Biochemist: A lone tyrosine stands out at this site, among aliphatic and charged side chains on the target's helices. The target is a condensin complex subunit 1 C-terminal domain-containing protein from Thermococcus sp. Bubb.Bath, possibly just one domain of it.

Target sequence: MDIFDVWVSCYGLEGAAPIIFANYRIGDPKIKINMAYVIEEIMRENPALLGNIVREIASMLSSPNEMDRLAALNFIAALGENSGKYVTPFLPRLLTLLYDKNELVRASVVESLAEIAANNKRFRKIIKAKLSELDDRSELVMKNVQEGLMKISLAEAAEKGESEGEGEES

Starting minibinder, 73 residues: NKKKRKKKRKVKRWMYMYMALLEQSKDDLDLLEAVLEQYKAFKKNVKGVDDDLEKAIDELEKAIEKAIEKHKQ

This is the structural model for those sequences.
């Protein structure tokens, strides 16, 4: 039984939320994984319980530890439809992660940026430009670039069809 | 559907977390064994989420096991 399980059992999810980021930061890799699971669920359900998530996510995106950078990208994804509300302060940092030293971070942020662009017209032009110019040695990253650009194109096509057909969204 | 696609992307991102964890754990047998235990629980919880991912999920488990075996040799 690890410290994460004890915390959830003793405090409940919402009761433990204010201190979970602090415990994530000092945790060893096993503890970080467990805490990241908890933080991701809170991000999905009620991110306000975590305090200043913009500050915490921004710090993690800049961490020298790639696990922290990956976890931050997972937290951004967990915000779901609310990500547009929070993303503006992160966007420059997300774009720089396209050139992260870690292959998995690069692959993850390509996917995150494509999702943001597909759901948010105001970021689409800059994200498409950055993904289109990316020339990465990693086959995984370039696969995610091609899939991401296709996702954005499909979202654009669906929006144009809706405008022309005046059909209902589904 | 949209909910199923969100779950697939979530699983994929968590696989990236475990891949990074494996790389950070490769020199520590006790940590590798703990990582394998956690990964097996993760794999069980995401079973059947996506056929394409299932192969990659299994391959990562084998990679963790291989790292452990290398230390025991």
């Amino acid at each position: 039984m690890d410290i994460f399980d004890v915390w959830v059992s003793c405090y409940g999810l919402e009761g433990a939320a204010p201190i979970i980021f602090a415990n994530y930061r000092i945790g060893d890799p096993k503890i970080k994984i467990n805490m990241a699971y908890v933080i991701e669920e809170i991000m999905r359900e009620n991110p306000a319980l975590l305090g200043n998530i913009v500050r915490e996510i921004a710090s993690m995106l800049s961490s020298p530890n790639e696990m922290d950078r990956l976890a931050a990208l997972n937290f951004i994804a967990a915000l779901g439809e609310n990500s547009g509300k929070y993303v503006t302060p992160f966007l420059p940092r997300l774009l720089t992660l396209l050139y992260d030293k870690n292959e998995l971070v690069r692959a993850s942020v390509v996917e995150s940026l494509a999702e943001i662009a597909a759901n948010n017209k105001r970021f689409r032009k800059i994200i498409k430009a950055k993904l289109s110019e990316l020339d990465d040695r990693s086959e995984l990253v370039m696969k995610n670039v091609q899939e991401g650009l296709m996702k954005i194109s499909l979202a654009e096509a669906a929006e144009k069809g809706e405008s022309e057909g005046e059909g209902e969204e589904s | 559907n949209k909910k199923k696609r969100k779950k697939k992307r979530k699983v994929k991102r968590w696989m990236y977390m475990y891949m990074a964890l494996l790389e950070q754990s490769k020199d520590d047998l006790d940590l590798l064994e703990a990582v394998l235990e956690q990964y097996k629980a993760f794999k069980k919880n995401v079973k059947g989420v996506d056929d394409d991912l299932e192969k990659a999920i299994d391959e990562l488990e084998k990679a963790i096991e291989k790292a452990i075996e290398k230390h025991k040799q």

Structural biologist: Every structure and binding outcome here is computed, with no measurement behind it. Each trial mutates the best binder so far, the parent, and is compared with it.

Biochemist: What does A20V do, in the binder's first helix?

Structural biologist: Predicted affinity is higher. Alanine only grazes the target's E66, M67, L70 and L104, whereas valine packs against the first three. Its extra methyl groups probably fill spare room in a largely hydrophobic patch. V20 joins the parent.

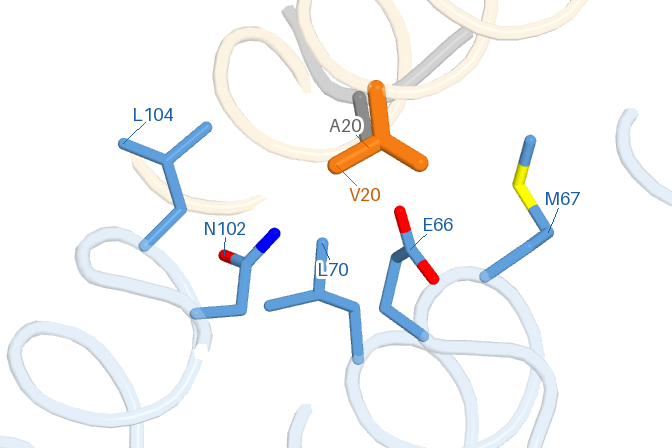
A20V near the target's E66, M67, L70 and L104, with the old side chain gray, the new one orange and target residues blue. Throughout, dashed lines are the polar contacts of just the one model drawn; only those that persist from model to model count as bonds in the text.

Biochemist: And M17I+L21F+Q38L, spanning two helices?

Structural biologist: The calculation strongly disfavors it and finds no reliable pose. In the parent, M17 lies against the target's I33, M67, L70 and A71, L21 meets P29, I33 and M67, and Q38 hydrogen-bonds to N34. Altered shapes or the lost amide could be responsible.

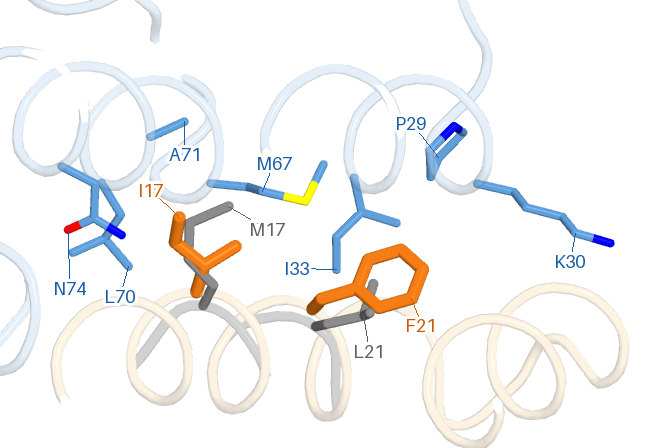
M17I and L21F with the target's P29, I33, M67, L70 and A71.

Biochemist: How does K10L+A34S+F42L fare?

Structural biologist: Predicted affinity is much lower, and the binder cannot be placed with confidence. The original K10 sits near the target's like-charged R44, while A34 and F42 only brush its K30 and Y37, respectively. Such light contacts don't explain the loss.

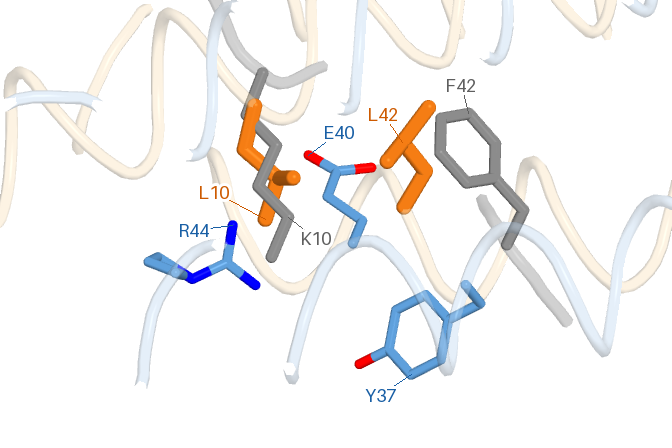
K10L and F42L beside the target's Y37, E40 and R44.

Biochemist: What about Y16M+V20D+A34E?

Structural biologist: It is predicted to be highly deleterious, with no dependable pose. The binder gives up the Y16 ring, which rests on the target's L70, L104, A107, S108 and L140. It also puts a carboxylate where V20 meets hydrophobic side chains and the target's acidic E66. Both look costly, but neither can be separated from A34E.

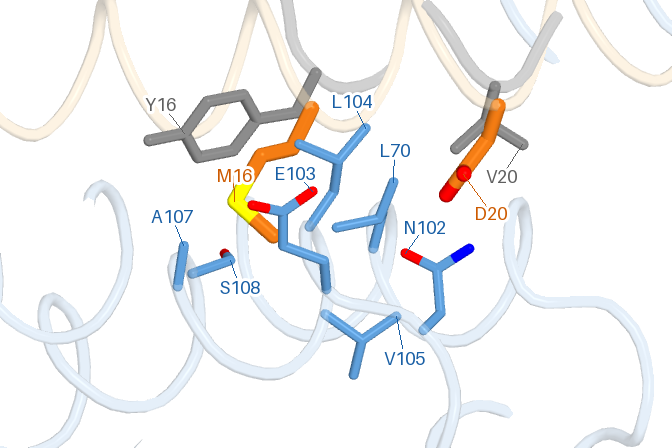
Y16M and V20D, laid onto the parent's pose, near the target's L70, L104, A107 and S108.

Biochemist: Q24N shortens a first-helix side chain. What follows?

Structural biologist: Predicted affinity is lower. Glutamine hydrogen-bonds to N65 in a target loop, while asparagine only skims N65 and E66. The same amide, one methylene shorter, apparently falls out of reach. The binder's W14 also loses its packing on the target's E40.

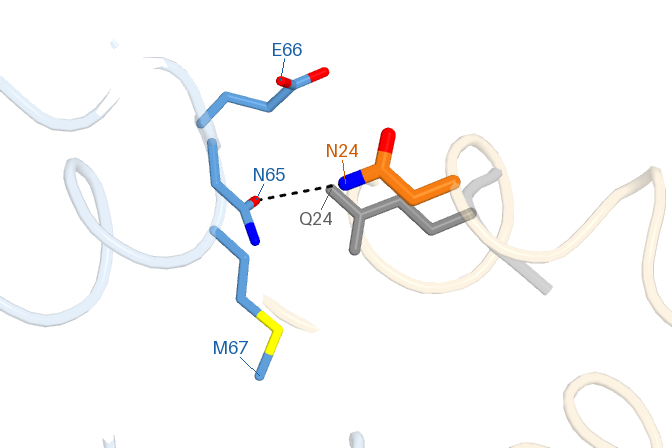
Q24N beside the target's N65, E66 and M67.

Biochemist: Does Y16H, swapping one ring for another, change anything?

Structural biologist: The calculation disfavors it heavily, and the pose becomes uncertain. Histidine is smaller and more polar than tyrosine, so it probably covers the leucine-rich surface of the target's L70, L104 and L140 poorly.

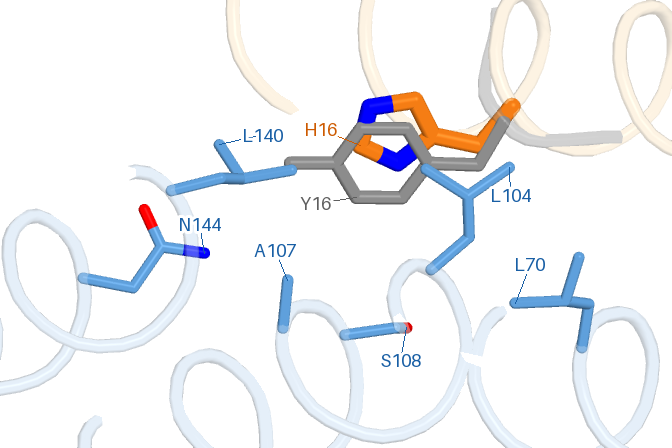
Y16H among the target's L70, L104, A107, S108 and L140.

Biochemist: What happens with L21A, in the same helix?

Structural biologist: Predicted affinity is much higher. Leucine packs on the target's P29, I33 and M67, and alanine keeps the latter two. The binder's L31 gains contact with the target's D28, and its K10 is no longer close to R44. Perhaps leucine crowds this spot and a methyl lets the helices settle. A21 is carried forward.

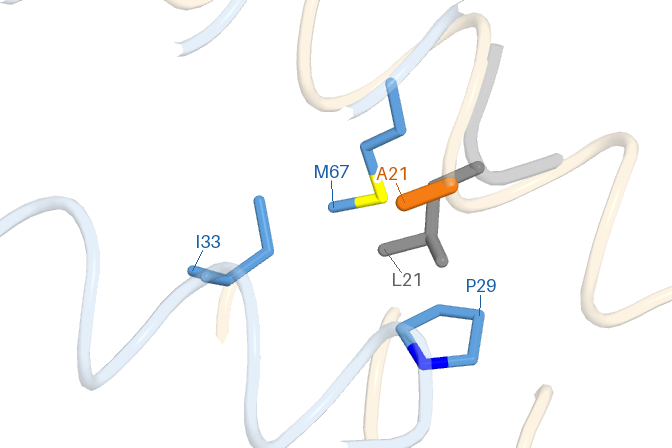
L21A with the target's P29, I33 and M67.

Biochemist: And M17S on that parent?

Structural biologist: This mutation is predicted to be severely deleterious, leaving no trustworthy pose. Methionine spans the target's I33, M67, L70 and A71. A short, polar serine would presumably leave that hydrophobic hollow unfilled.

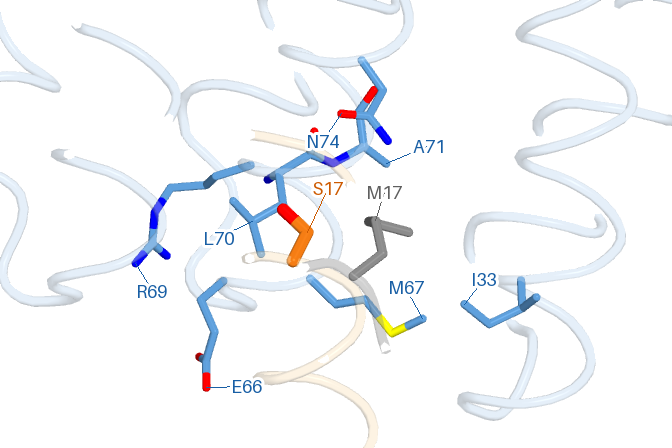
M17S, laid onto the parent's pose, near the target's I33, M67, L70 and A71.

Biochemist: In the second helix, how does Q38V come out?

Structural biologist: Predicted affinity is far lower. Glutamine hydrogen-bonds to the target's N34 and the backbone of K30, and packs on K30 and I33. Valine has neither the reach nor the amide, and merely grazes K30. The binder's M17 also loses I33, so Q38 may help seat its neighbors.

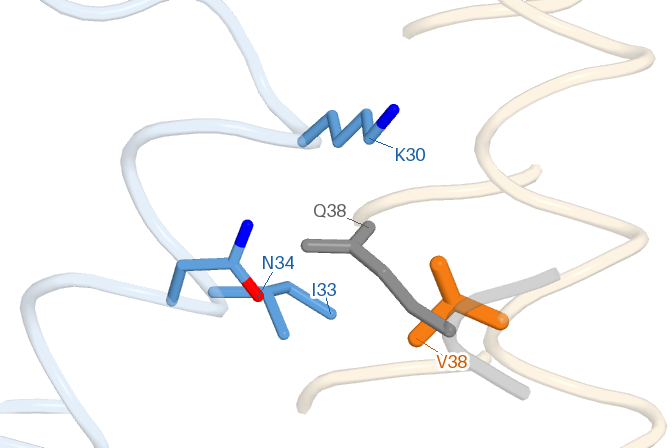
Q38V beside the target's K30, I33 and N34.

Biochemist: What comes of M17W+V35A+F42G?

Structural biologist: It is strongly disfavored by the calculation, with no clear binding mode. Tryptophan may be too bulky for the hollow M17 occupies. The binder's V35 and F42 hardly reach the target, but shrinking them could loosen its own fold. The causes remain entangled.

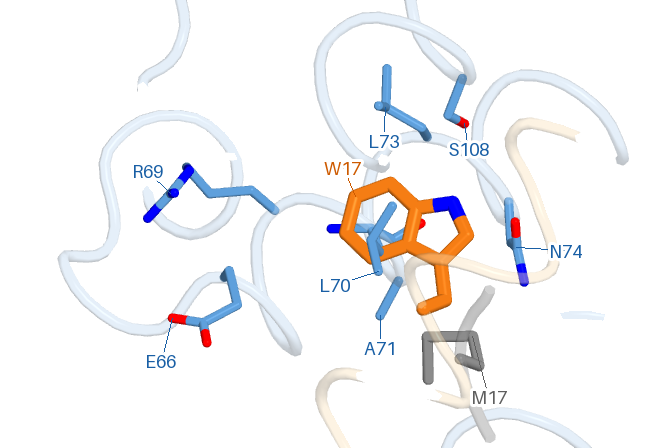
M17W, laid onto the parent's pose, near the target's L70, A71 and N74.

Biochemist: R9M removes a charge from the first helix. What is the result?

Structural biologist: The calculation disfavors it. Arginine packs on the target's E111 and forms a salt bridge with E115, despite K151 nearby. Methionine packs on A107, S108, E111 and L140, and the binder's Q38 loses the target's I33. The added packing seemingly fails to replace a polar interaction with these glutamates.

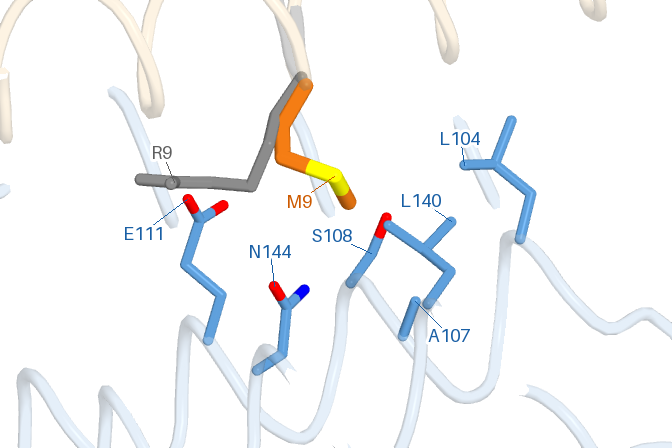
R9M, with the old binder laid onto the new pose, near the target's A107, S108, E111 and L140.

Biochemist: How about Y16H+M19G+A21V?

Structural biologist: Predicted affinity is much lower, and no pose is convincing. Y16H alone does as much in an earlier parent, so it may suffice. Glycine also removes the side chain with which M19 meets the target's L104, and valine adds bulk by I33 and M67, but their shares are unknown.

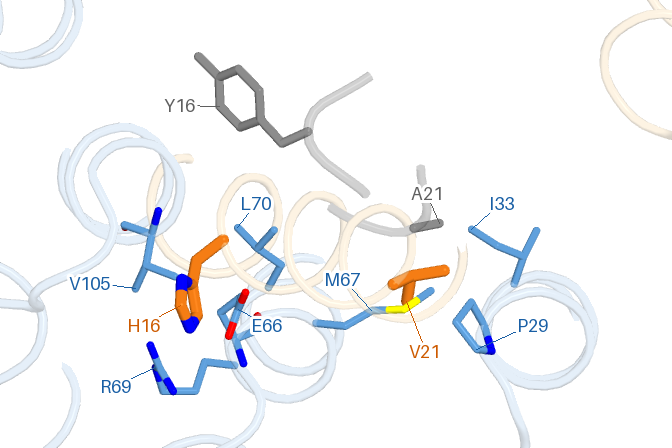
Y16H and A21V, laid onto the parent's pose, near the target's P29, I33, M67 and L70.

Biochemist: And F42L by itself?

Structural biologist: It is predicted to be very deleterious, again without a reliable pose. F42 makes only glancing contact with the target's Y37, so the interface doesn't explain this. The ring may support the binder's own helices. Its loss could also account for the earlier combinations that replace it.

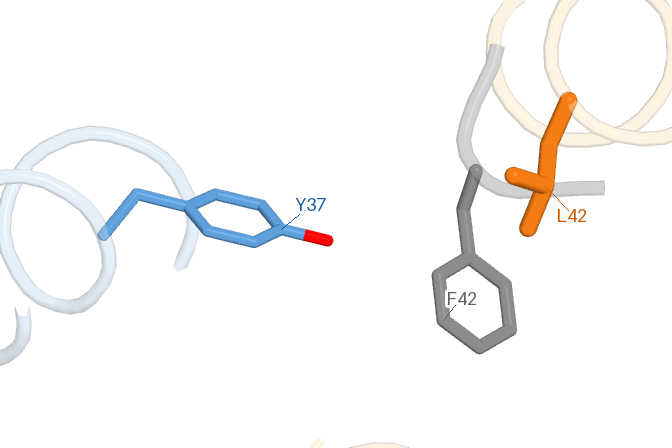
F42L, laid onto the parent's pose, beside the target's Y37.

Biochemist: What does K10R+W14Y+A34G do?

Structural biologist: The calculation favors it. Lysine only brushes the target's E40, whereas R10 packs on it and forms salt bridges with E40 and E41, though R44 is close. Y14 keeps tryptophan's packing on the target's I33, Y37 and E40 and the hydrogen bond to E40, losing A36. G34 retains just a light touch on the target's K30, and the binder's A21 trades I33 and M67 for P29. No single mutation can take the credit, and all three enter the parent.

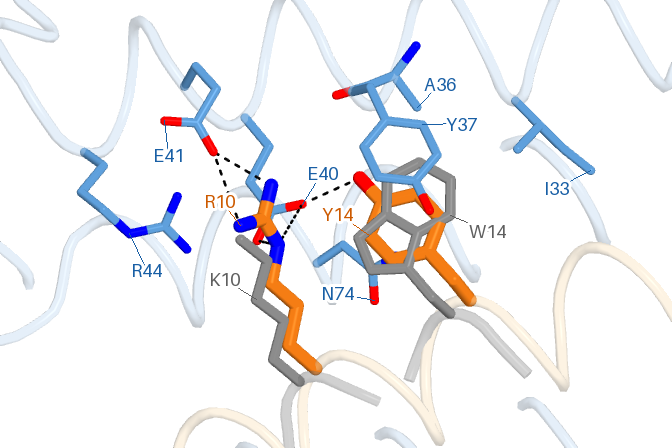
W14Y and K10R with the target's I33, Y37, E40, E41 and R44.

Biochemist: Back in the first helix, what about M17Y?

Structural biologist: Predicted affinity is lower. Tyrosine keeps methionine's packing partners, adds the target's A36, and hydrogen-bonds to its Y24 and K32 backbone. However, the binder's R10 loses its salt bridge to E41, and K12 its bridge to E111. The rigid ring may shift the helix, gaining local contacts at the expense of distant ones.

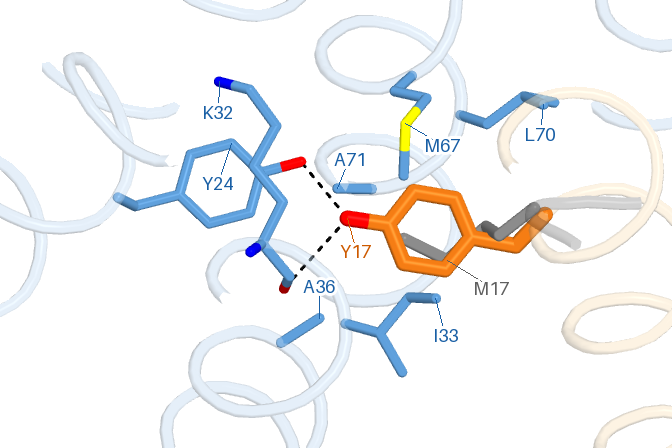
M17Y among the target's Y24, K32, I33, A36, M67, L70 and A71.

Biochemist: R10K restores the starting residue. How does it compare?

Structural biologist: It is predicted to be neutral, and R10 stays. Lysine gives up the target's E40 but keeps the salt bridge to E41 and packs on Y37. Either cation seems to serve, suggesting that the earlier gain owes more to W14Y, A34G or both.

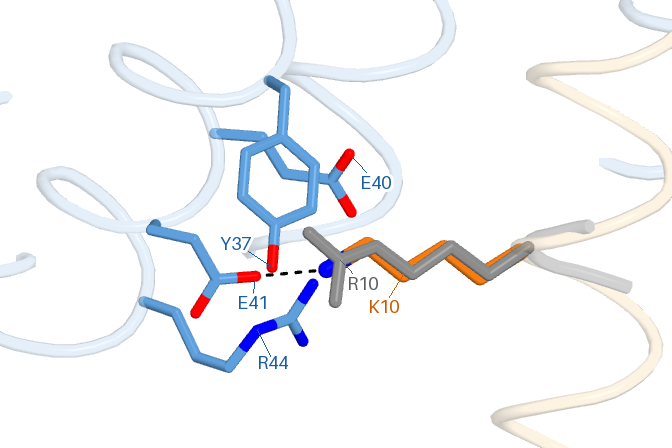
R10K beside the target's Y37, E40, E41 and R44.

Biochemist: What is the outcome for A21W?

Structural biologist: The calculation disfavors it sharply and cannot settle on a pose. Alanine sits against the target's P29, where an indole probably has no room. That fits the predicted gain from trimming leucine here.

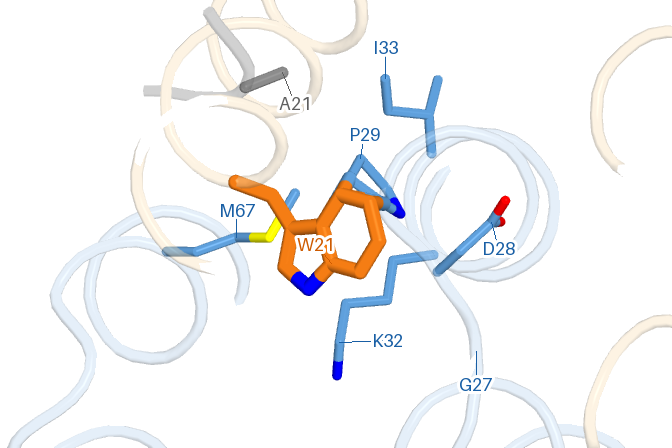
A21W near the target's D28, P29, I33 and M67.

Biochemist: And R9S?

Structural biologist: Predicted affinity is about the same, so R9 stays. In this parent, arginine packs on the target's E111 near K151, without the E115 bridge. Serine hydrogen-bonds to E111, while the binder's K6 picks up a salt bridge to E115. Given the methionine result, polarity may matter more here than charge, although the parents differ.

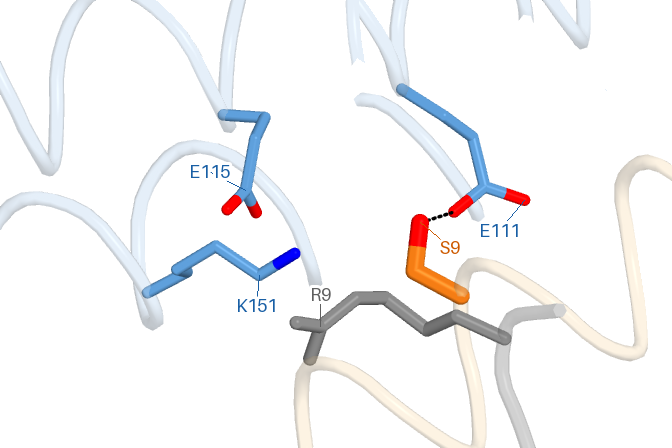
R9S with the target's E111, E115 and K151.

Biochemist: Which design is best overall?

Structural biologist: The one carrying K10R+W14Y+A20V+L21A+A34G. Its predicted affinity is far higher than that of the start, and its modelled interface is confident.

Final sequence: NKKKRKKKRRVKRYMYMYMVALEQSKDDLDLLEGVLEQYKAFKKNVKGVDDDLEKAIDELEKAIEKAIEKHKQ

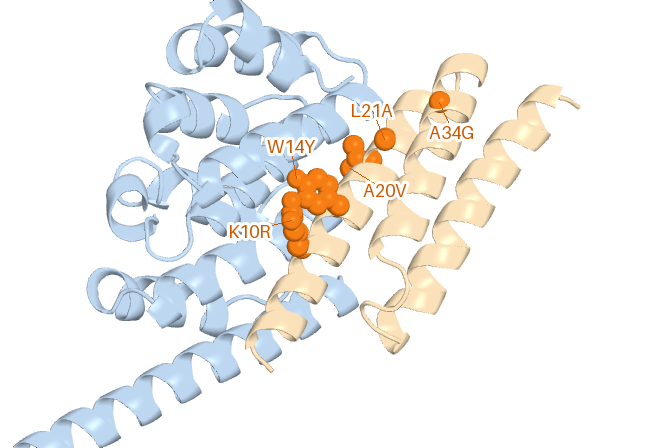
The whole final complex, with the target pale blue, the binder pale orange and side chains that differ from the start as orange spheres.

Biochemist: So what does this target want from a binder?

Structural biologist: The predictions favor a helix with a closely fitted hydrophobic face. That means tyrosine at binder position 16 against the target's L70, L104 and L140, flexible methionine at 17 between I33, M67, L70 and A71, valine at 20, and a small alanine at 21. An aromatic at 14 covers the target's I33 and Y37 and hydrogen-bonds to E40.

Around that face, they favor glutamines at binder positions 24 and 38, long enough to hydrogen-bond to the target's N65 and N34. Either lysine or arginine suits 10, opposite E41, and a polar residue suits 9, by E111. Phenylalanine at 42 is worth keeping despite its light contact.

The calculations argue against histidine at 16, serine or tyrosine at 17, bulk at 21, shorter side chains at 24 or 38, and methionine at 9, even where a replacement adds contacts.